Researcher: The surface in question belongs to a GIY-YIG domain-containing protein from Planctobacterium marinum. It mixes greasy and aromatic side chains with charged ones, and a two-helix minibinder of 77 residues lies across it. What does the binder hold on to?
Target sequence: MVAKTLMWFVYLLRVQQSQALYCGISNDLEARIASHRKGTGAKYLRNKPFELVWFMALEGRSLASKYEYQIKRLPKKEKERLVQNAPHPVHFDFSDQQ
Starting binder: MSEEEEARREYERLLEARYLAQLLLRISREDGDEEGEREAREAIREVDELLDEAQRRLREREERERWEAMRRRRRRQ

Co-folded model of the target and the binder:
């Protein structure tokens, strides 16, 4: 039962050493990032320092998935342009927004 | 935060989402990515429906406030 819109986030993480950009979605961005840092998230991110560099809040998983699909397929140069034009601060306090 | 402030923030956020989807559409078309183009068009359609709903709610709220203000003036007379 989905009686109300649950906000989802599409996001980009920058792996510090390689500078690669990883894209994902989550309905709890803080928890998802914590999972990635613990090594219980994406295998690609295990033992790799990274930073959240971009995100966008969207109405529901289906819409977030459409953005994720398109963003994942972007050349790195275009993903970097999203990061450069991000309207959100690099340090985001999720407690205020939830 | 008031209900009006939340509704206005929702509307503004949806405008940002629409702008990004239009950019993604353009990039997919330039790259010949037909699946990406299809996904972008679907995202725009969905965001436009959400925008229509958000605008309607804002207009209905503004009309209610005008009506109540007029009604309050009549009761004072």
């Amino acid at each position: 039962m989905v009686a109300k819109t649950l906000m989802w986030f599409v996001y980009l993480l920058r792996v510090q050493q390689s500078q690669a950009l990883y894209c994902g979605i989550s309905n709890d961005l803080e928890a998802r990032i914590a999972s990635h840092r613990k090594g219980t998230g994406a295998k690609y991110l295990r033992n790799k320092p990274f930073e959240l560099v971009w995100f966008m809040a969207l109405e529901g998983r289906s819409l977030a998935s459409k953005y994720e699909y398109q963003i994942k397929r972007l050349p790195k140069k275009e993903k970097e342009r999203l990061v450069q034009n991000a309207p959100h601060p690099v340090h985001f306090d999720f407690s205020d927004q939830q | 935060m008031s209900e009006e402030e939340e509704a206005r923030r929702e509307y503004e956020r949806l405008l940002e989402a629409r702008y990004l989807a239009q950019l993604l559409l353009r990039i997919s078309r330039e790259d010949g990515d037909e699946e990406g183009e299809r996904e972008a068009r679907e995202a725009i359609r969905e965001v436009d429906e959400l925008l229509d709903e958000a605008q309607r709610r804002l207009r209905e709220r503004e009309e209610r406030e005008r009506w109540e203000a007029m009604r309050r003036r009549r009761r004072r007379q």

Modeller: The centre is a target helix carrying Leu63, Lys66, Tyr67, Tyr69, Gln70 and Ile71, with Leu74 just beyond. Strand residues Trp54, Met56, Ala57 and Glu59 lie to one side. The binder's first helix sets Leu20, Leu24 and Ile27 against the greasy part, while Arg13 pairs with the target's Glu59. Asp33, in the loop, pairs with the target's Arg73, and the second helix covers Lys66, Tyr69 and Gln70. All of this, structures and effects alike, is calculated from modelled interfaces; nothing was measured at the bench.

Researcher: Start with Arg13 to Trp, on the first helix. Is the variant predicted to be a stronger binder than the running best, or a weaker one?

Modeller: A much weaker one, by prediction, so the starting design remains the running best. Arg13 rests against the target's Met7 and Ala57, hydrogen-bonds to the backbone of Ala57 and forms a salt bridge with Glu59. With Trp the model finds no reliable way to dock the binder. Trp is large but uncharged, so the loss of the pairing with Glu59 is a likely reason.

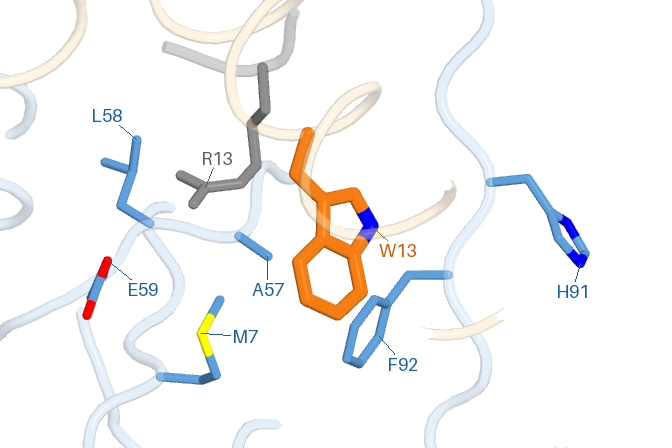
Arg13 to Trp, with the old side chain in gray, the new one in orange and the target's Met7, Ala57, Leu58, Glu59, His91 and Phe92 in blue. These views use one predicted model apiece and draw its polar contacts as dashes; only those that persist from model to model count as bonds in the text.

Researcher: Next is Glu35 to Ile, at the start of the second helix. Should I prioritize it when choosing which binders to make?

Modeller: No, deprioritize it; predicted binding falls, though not drastically. The running best is unchanged. Glu35 lies against the target's Tyr69, and so does Ile35, so the local contact survives. Elsewhere, the binder's Arg13 loses its salt bridge with the target's Glu59. Ile also gives up a polar, charged group beside a tyrosine, which may add to the cost.

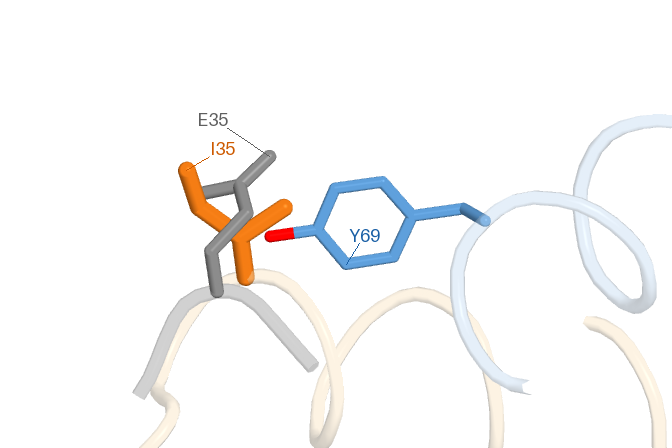
Glu35 to Ile, beside the target's Tyr69.

Researcher: Now the loop between the helices: Asp33 to Phe. Is this swap an upgrade or a downgrade for binding?

Modeller: A steep downgrade in the predictions, and the running best stands. Asp33 makes a salt bridge with the target's Arg73. Phe33 has no charge to offer that arginine, which probably matters, and no trustworthy docked arrangement emerges for the variant.

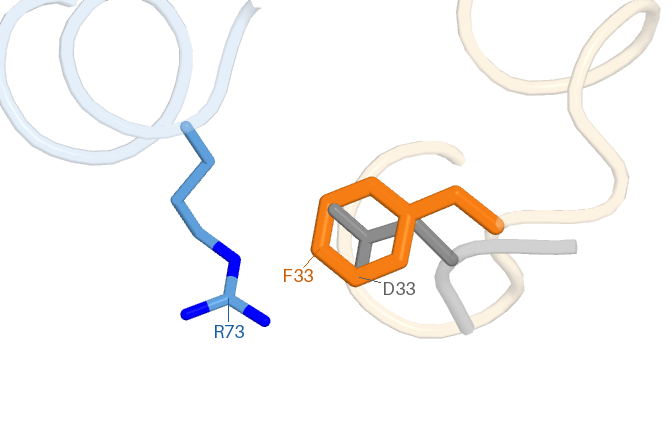
Asp33 to Phe, near the target's Arg73.

Researcher: Back on the second helix, take Ala43 to Glu. How does it alter the way the binder recognises the target?

Modeller: Predicted recognition worsens badly, so the swap is dropped. Ala43 is a small residue touching the target's Lys66 and Tyr67. Glu43 might be expected to suit Lys66, yet the model cannot place the variant with confidence. The contacts don't explain that; one guess is that a charged group sits poorly against the ring of Tyr67.

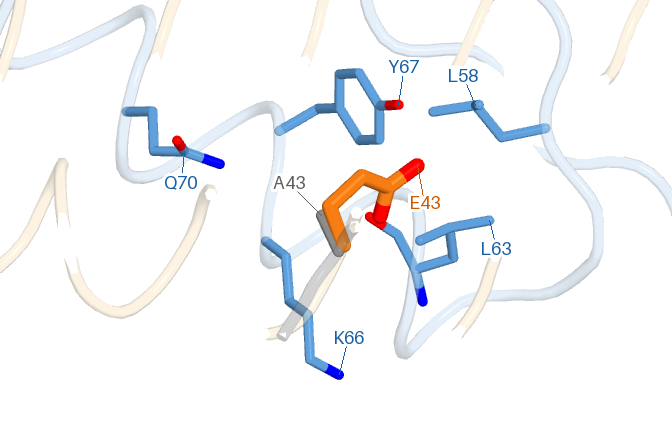
Ala43 to Glu, laid onto the earlier design's pose, with the target's Leu58, Leu63, Lys66, Tyr67 and Gln70.

Researcher: The loop again, this time Asp33 to Pro. Stronger or weaker than the running best?

Modeller: Far weaker, as modelled, and the running best keeps its Asp33. The salt bridge from Asp33 to the target's Arg73 has no replacement, since Pro carries no charge. Again there is no dependable pose from which to read new contacts.

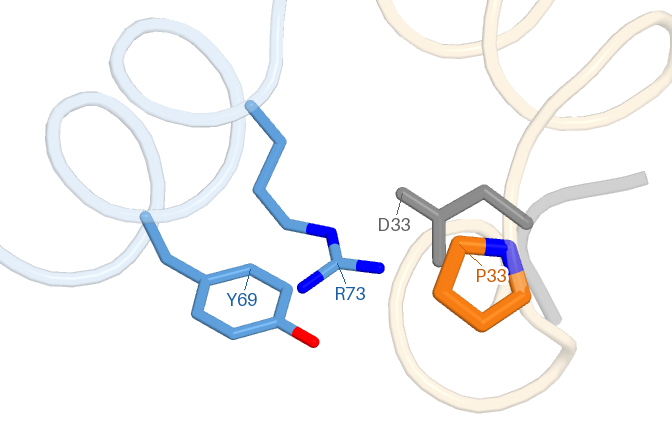
Asp33 to Pro, near the target's Tyr69 and Arg73.

Researcher: What about a polar residue there? Would you prioritize Asp33 to Gln?

Modeller: No, deprioritize it; binding is predicted to fall sharply, and the running best is unchanged. Gln33 is polar but neutral, and the model settles on no convincing complex. Phe, Pro and Gln differ in size and shape but all lack the negative charge of Asp33, so that charge, facing the target's Arg73, is the likeliest thing missed.

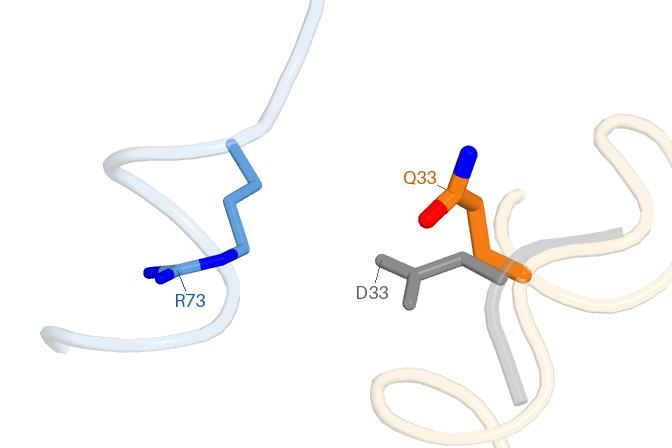
Asp33 to Gln, near the target's Arg73.

Researcher: Turn to the far end of the first helix, and Ile27 to Val. An upgrade or a downgrade?

Modeller: An upgrade, by prediction, and a plain one: Val27 is carried forward in the new running best. Ile27 touches the target's Leu74 and Glu78; Val27 keeps Leu74 but gives up Glu78. A lost contact doesn't explain a gain. Perhaps the slightly smaller side chain, still greasy, simply fits better beside Leu74.

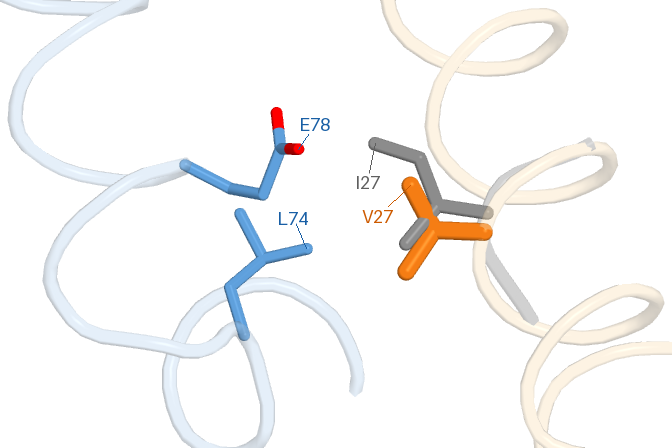
Ile27 to Val, beside the target's Leu74 and Glu78.

Researcher: With Val27 in place, consider Glu10 to Arg, near the start of the same helix. How does it change recognition?

Modeller: Predicted recognition improves, again plainly, and Arg10 joins Val27 in the running best. Glu10 sits close to the target's Glu59, two negative charges facing each other. Arg10 forms a salt bridge with Glu59 instead, so swapping repulsion for attraction is the probable reason. Val27 also regains its contact with the target's Glu78.

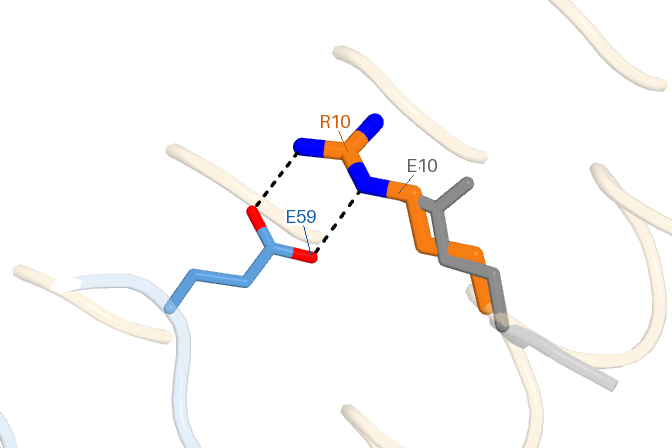
Glu10 to Arg, facing the target's Glu59.

Researcher: Ile44 to Val, on the second helix, is next. Is that a stronger binder or a weaker one?

Modeller: Neither; it is predicted to bind equivalently, and the running best keeps Ile44. Neither side chain has a steady contact with the target, which fits the flat result. Further away, the binder's Arg10 gains a contact with the target's Glu59 while Ala21 loses one with Tyr67, with no net effect.

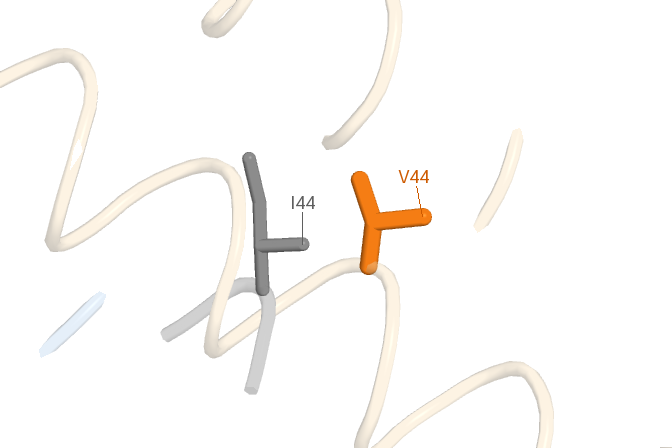
Ile44 to Val, where no target residue is close enough to be drawn.

Researcher: Arg57 to Glu reverses a charge further along that helix. Is it worth prioritizing?

Modeller: No particular reason; predicted binding is unchanged, and Arg57 stays. It only grazes the target's Met1 and Val2, and Glu57 has no lasting contact at all. Even a full charge reversal seems to count for little at this fringe.

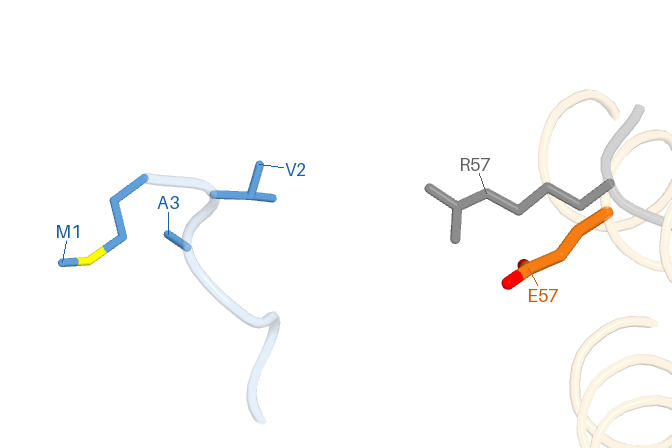
Arg57 to Glu, near the target's Met1, Val2 and Ala3.

Researcher: Here is another reversal, closer in: Glu39 to Arg. Upgrade or downgrade?

Modeller: A downgrade, in the predictions, of moderate size; the running best holds on to Glu39. That residue lies against the target's Tyr69 and Gln70. Arg39 still meets Tyr69 but loses Gln70. Placing a positive charge in the neighbourhood of the target's Lys66 may also be unfavourable.

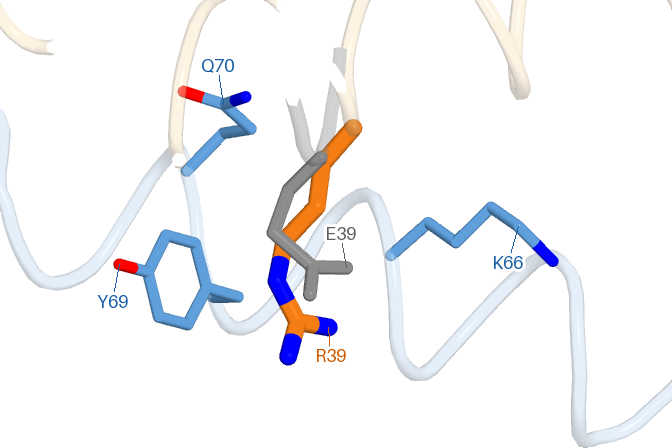
Glu39 to Arg, near the target's Lys66, Tyr69 and Gln70.

Researcher: Return to position 43 with a greasy residue, Ala43 to Leu. What happens to recognition?

Modeller: It improves plainly, as modelled, and Leu43 enters the running best alongside Val27 and Arg10. Like Ala43, it touches the target's Lys66 and Tyr67, but it is larger and can probably bury more greasy surface there. The surroundings shift too. The binder's Val47 moves from the target's Leu63 to Tyr67, Arg10 gains contact with Glu59, Glu39 loses Gln70 and Glu42 loses Lys66.

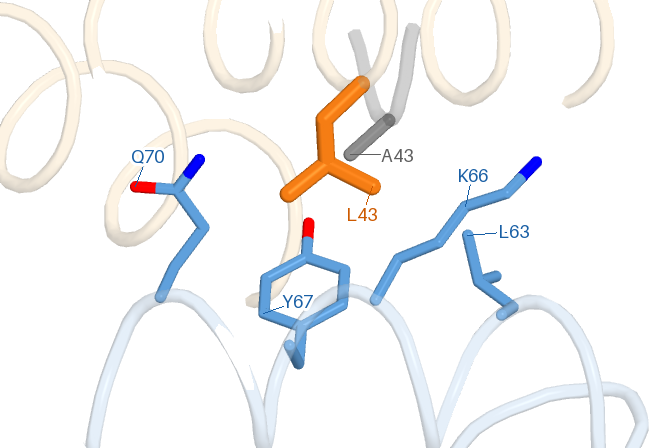
Ala43 to Leu, with the target's Leu63, Lys66, Tyr67 and Gln70.

Researcher: On the first helix, Glu16 to Met offers a greasy side chain near the edge. Stronger or weaker?

Modeller: Neither; the two are predicted to bind equally well, so Glu16 stays. It has only glancing contact with the target's Met56, Pro87 and Val90. Met16 settles against Pro87 and His88, yet that firmer contact brings no visible gain, and the contacts don't say why.

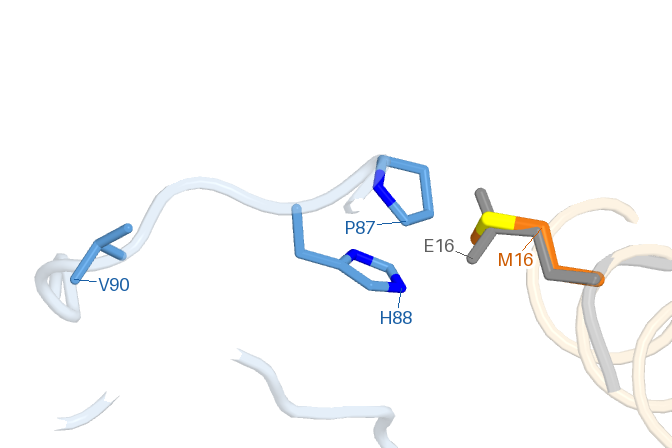
Glu16 to Met, near the target's Pro87, His88 and Val90.

Researcher: Leu24 to Val trims a side chain in the middle of the first helix. Should it be prioritized?

Modeller: No particular reason; binding is predicted to hold level, and the running best keeps Leu24. Leu24 reaches the target's Tyr67, Gln70, Ile71 and Leu74, whereas Val24 keeps only Gln70 and Leu74. Both are greasy, which may be enough here.

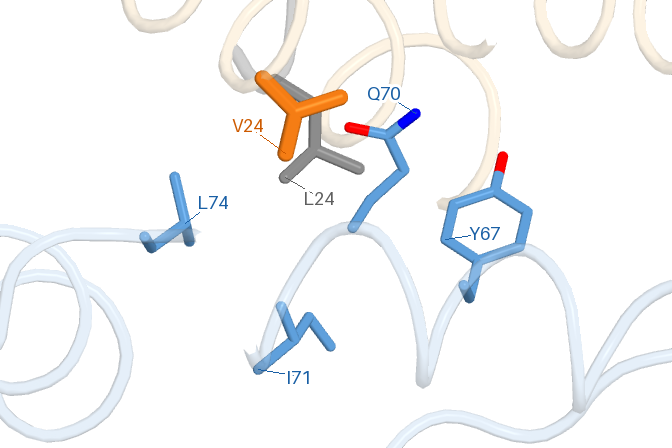
Leu24 to Val, among the target's Tyr67, Gln70, Ile71 and Leu74.

Researcher: If Leu sits at position 43, what of Leu43 to Phe? Is it an upgrade or a downgrade?

Modeller: A severe downgrade, by prediction, and Leu43 is retained. Leu43 meets the target's Lys66 and Tyr67; with Phe43 the model no longer finds a believable pose. Phe is greasy as well, so its larger, rigid ring is the likelier problem.

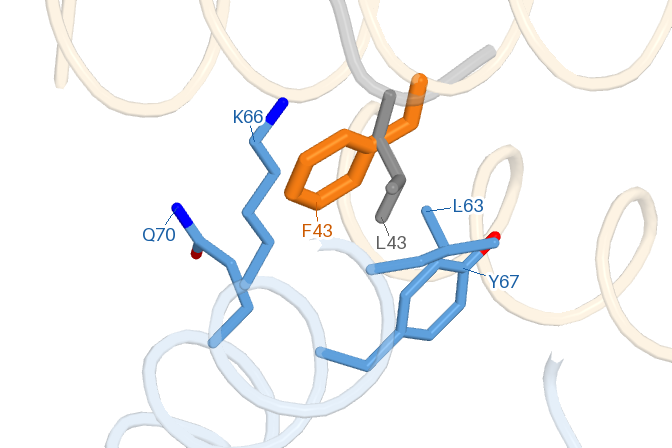
Leu43 to Phe, with the target's Leu63, Lys66, Tyr67 and Gln70.

Researcher: And Glu46 to Asp, which keeps the charge but shortens the side chain? How does recognition change?

Modeller: It doesn't, as far as the model can tell, and Glu46 remains. Glu46 touches the target's Leu63 and forms a salt bridge with Lys66. Asp46 loses Leu63 but keeps the salt bridge, and keeping that charge pairing may be why binding holds.

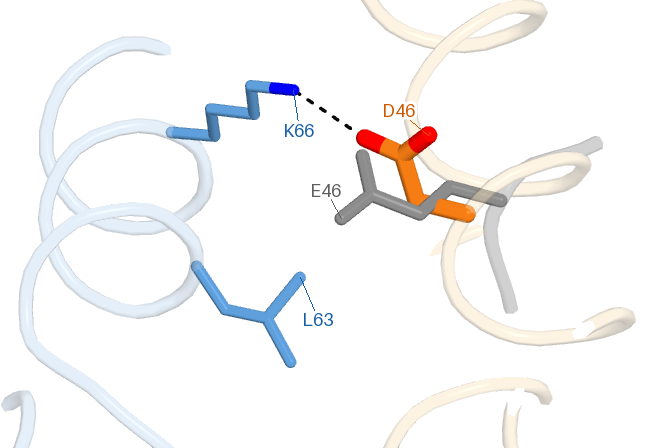
Glu46 to Asp, beside the target's Leu63 and Lys66.

Researcher: Which design is the overall best, then?

Modeller: The one carrying Ile27 to Val, Glu10 to Arg and Ala43 to Leu together. It is predicted to bind far better than the starting design, with a confident modelled interface.
Best design: MSEEEEARRRYERLLEARYLAQLLLRVSREDGDEEGEREARELIREVDELLDEAQRRLREREERERWEAMRRRRRRQ

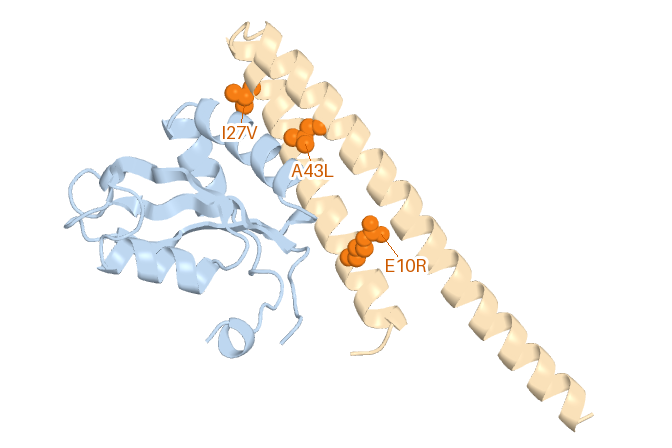
The whole complex, target in pale blue and binder in pale orange, with the side chains that differ from the start, at positions 10, 27 and 43, as orange spheres.

Researcher: What does this target want from a binder?

Modeller: The predictions favor matching its charges first. Keep a negative charge at position 33 for the target's Arg73, since all three neutral replacements fare very badly. Put a positive one at position 10 for Glu59, and keep Arg13 in preference to Trp. At position 46, either acidic residue serves Lys66.

Along the target's Tyr67 and Leu74, they favor greasy side chains of modest size. Val beats Ile at position 27, and Leu and Val are level at 24. Position 43 is the fussiest: Leu is better than Ala, while Glu and Phe both do great harm, so avoid charge and aromatic bulk there. Near Tyr69, Glu is preferred to Ile at position 35 and to Arg at 39, though each rests on a single swap. Positions 16, 44 and 57 look tolerant of the changes tried, so effort is better spent elsewhere.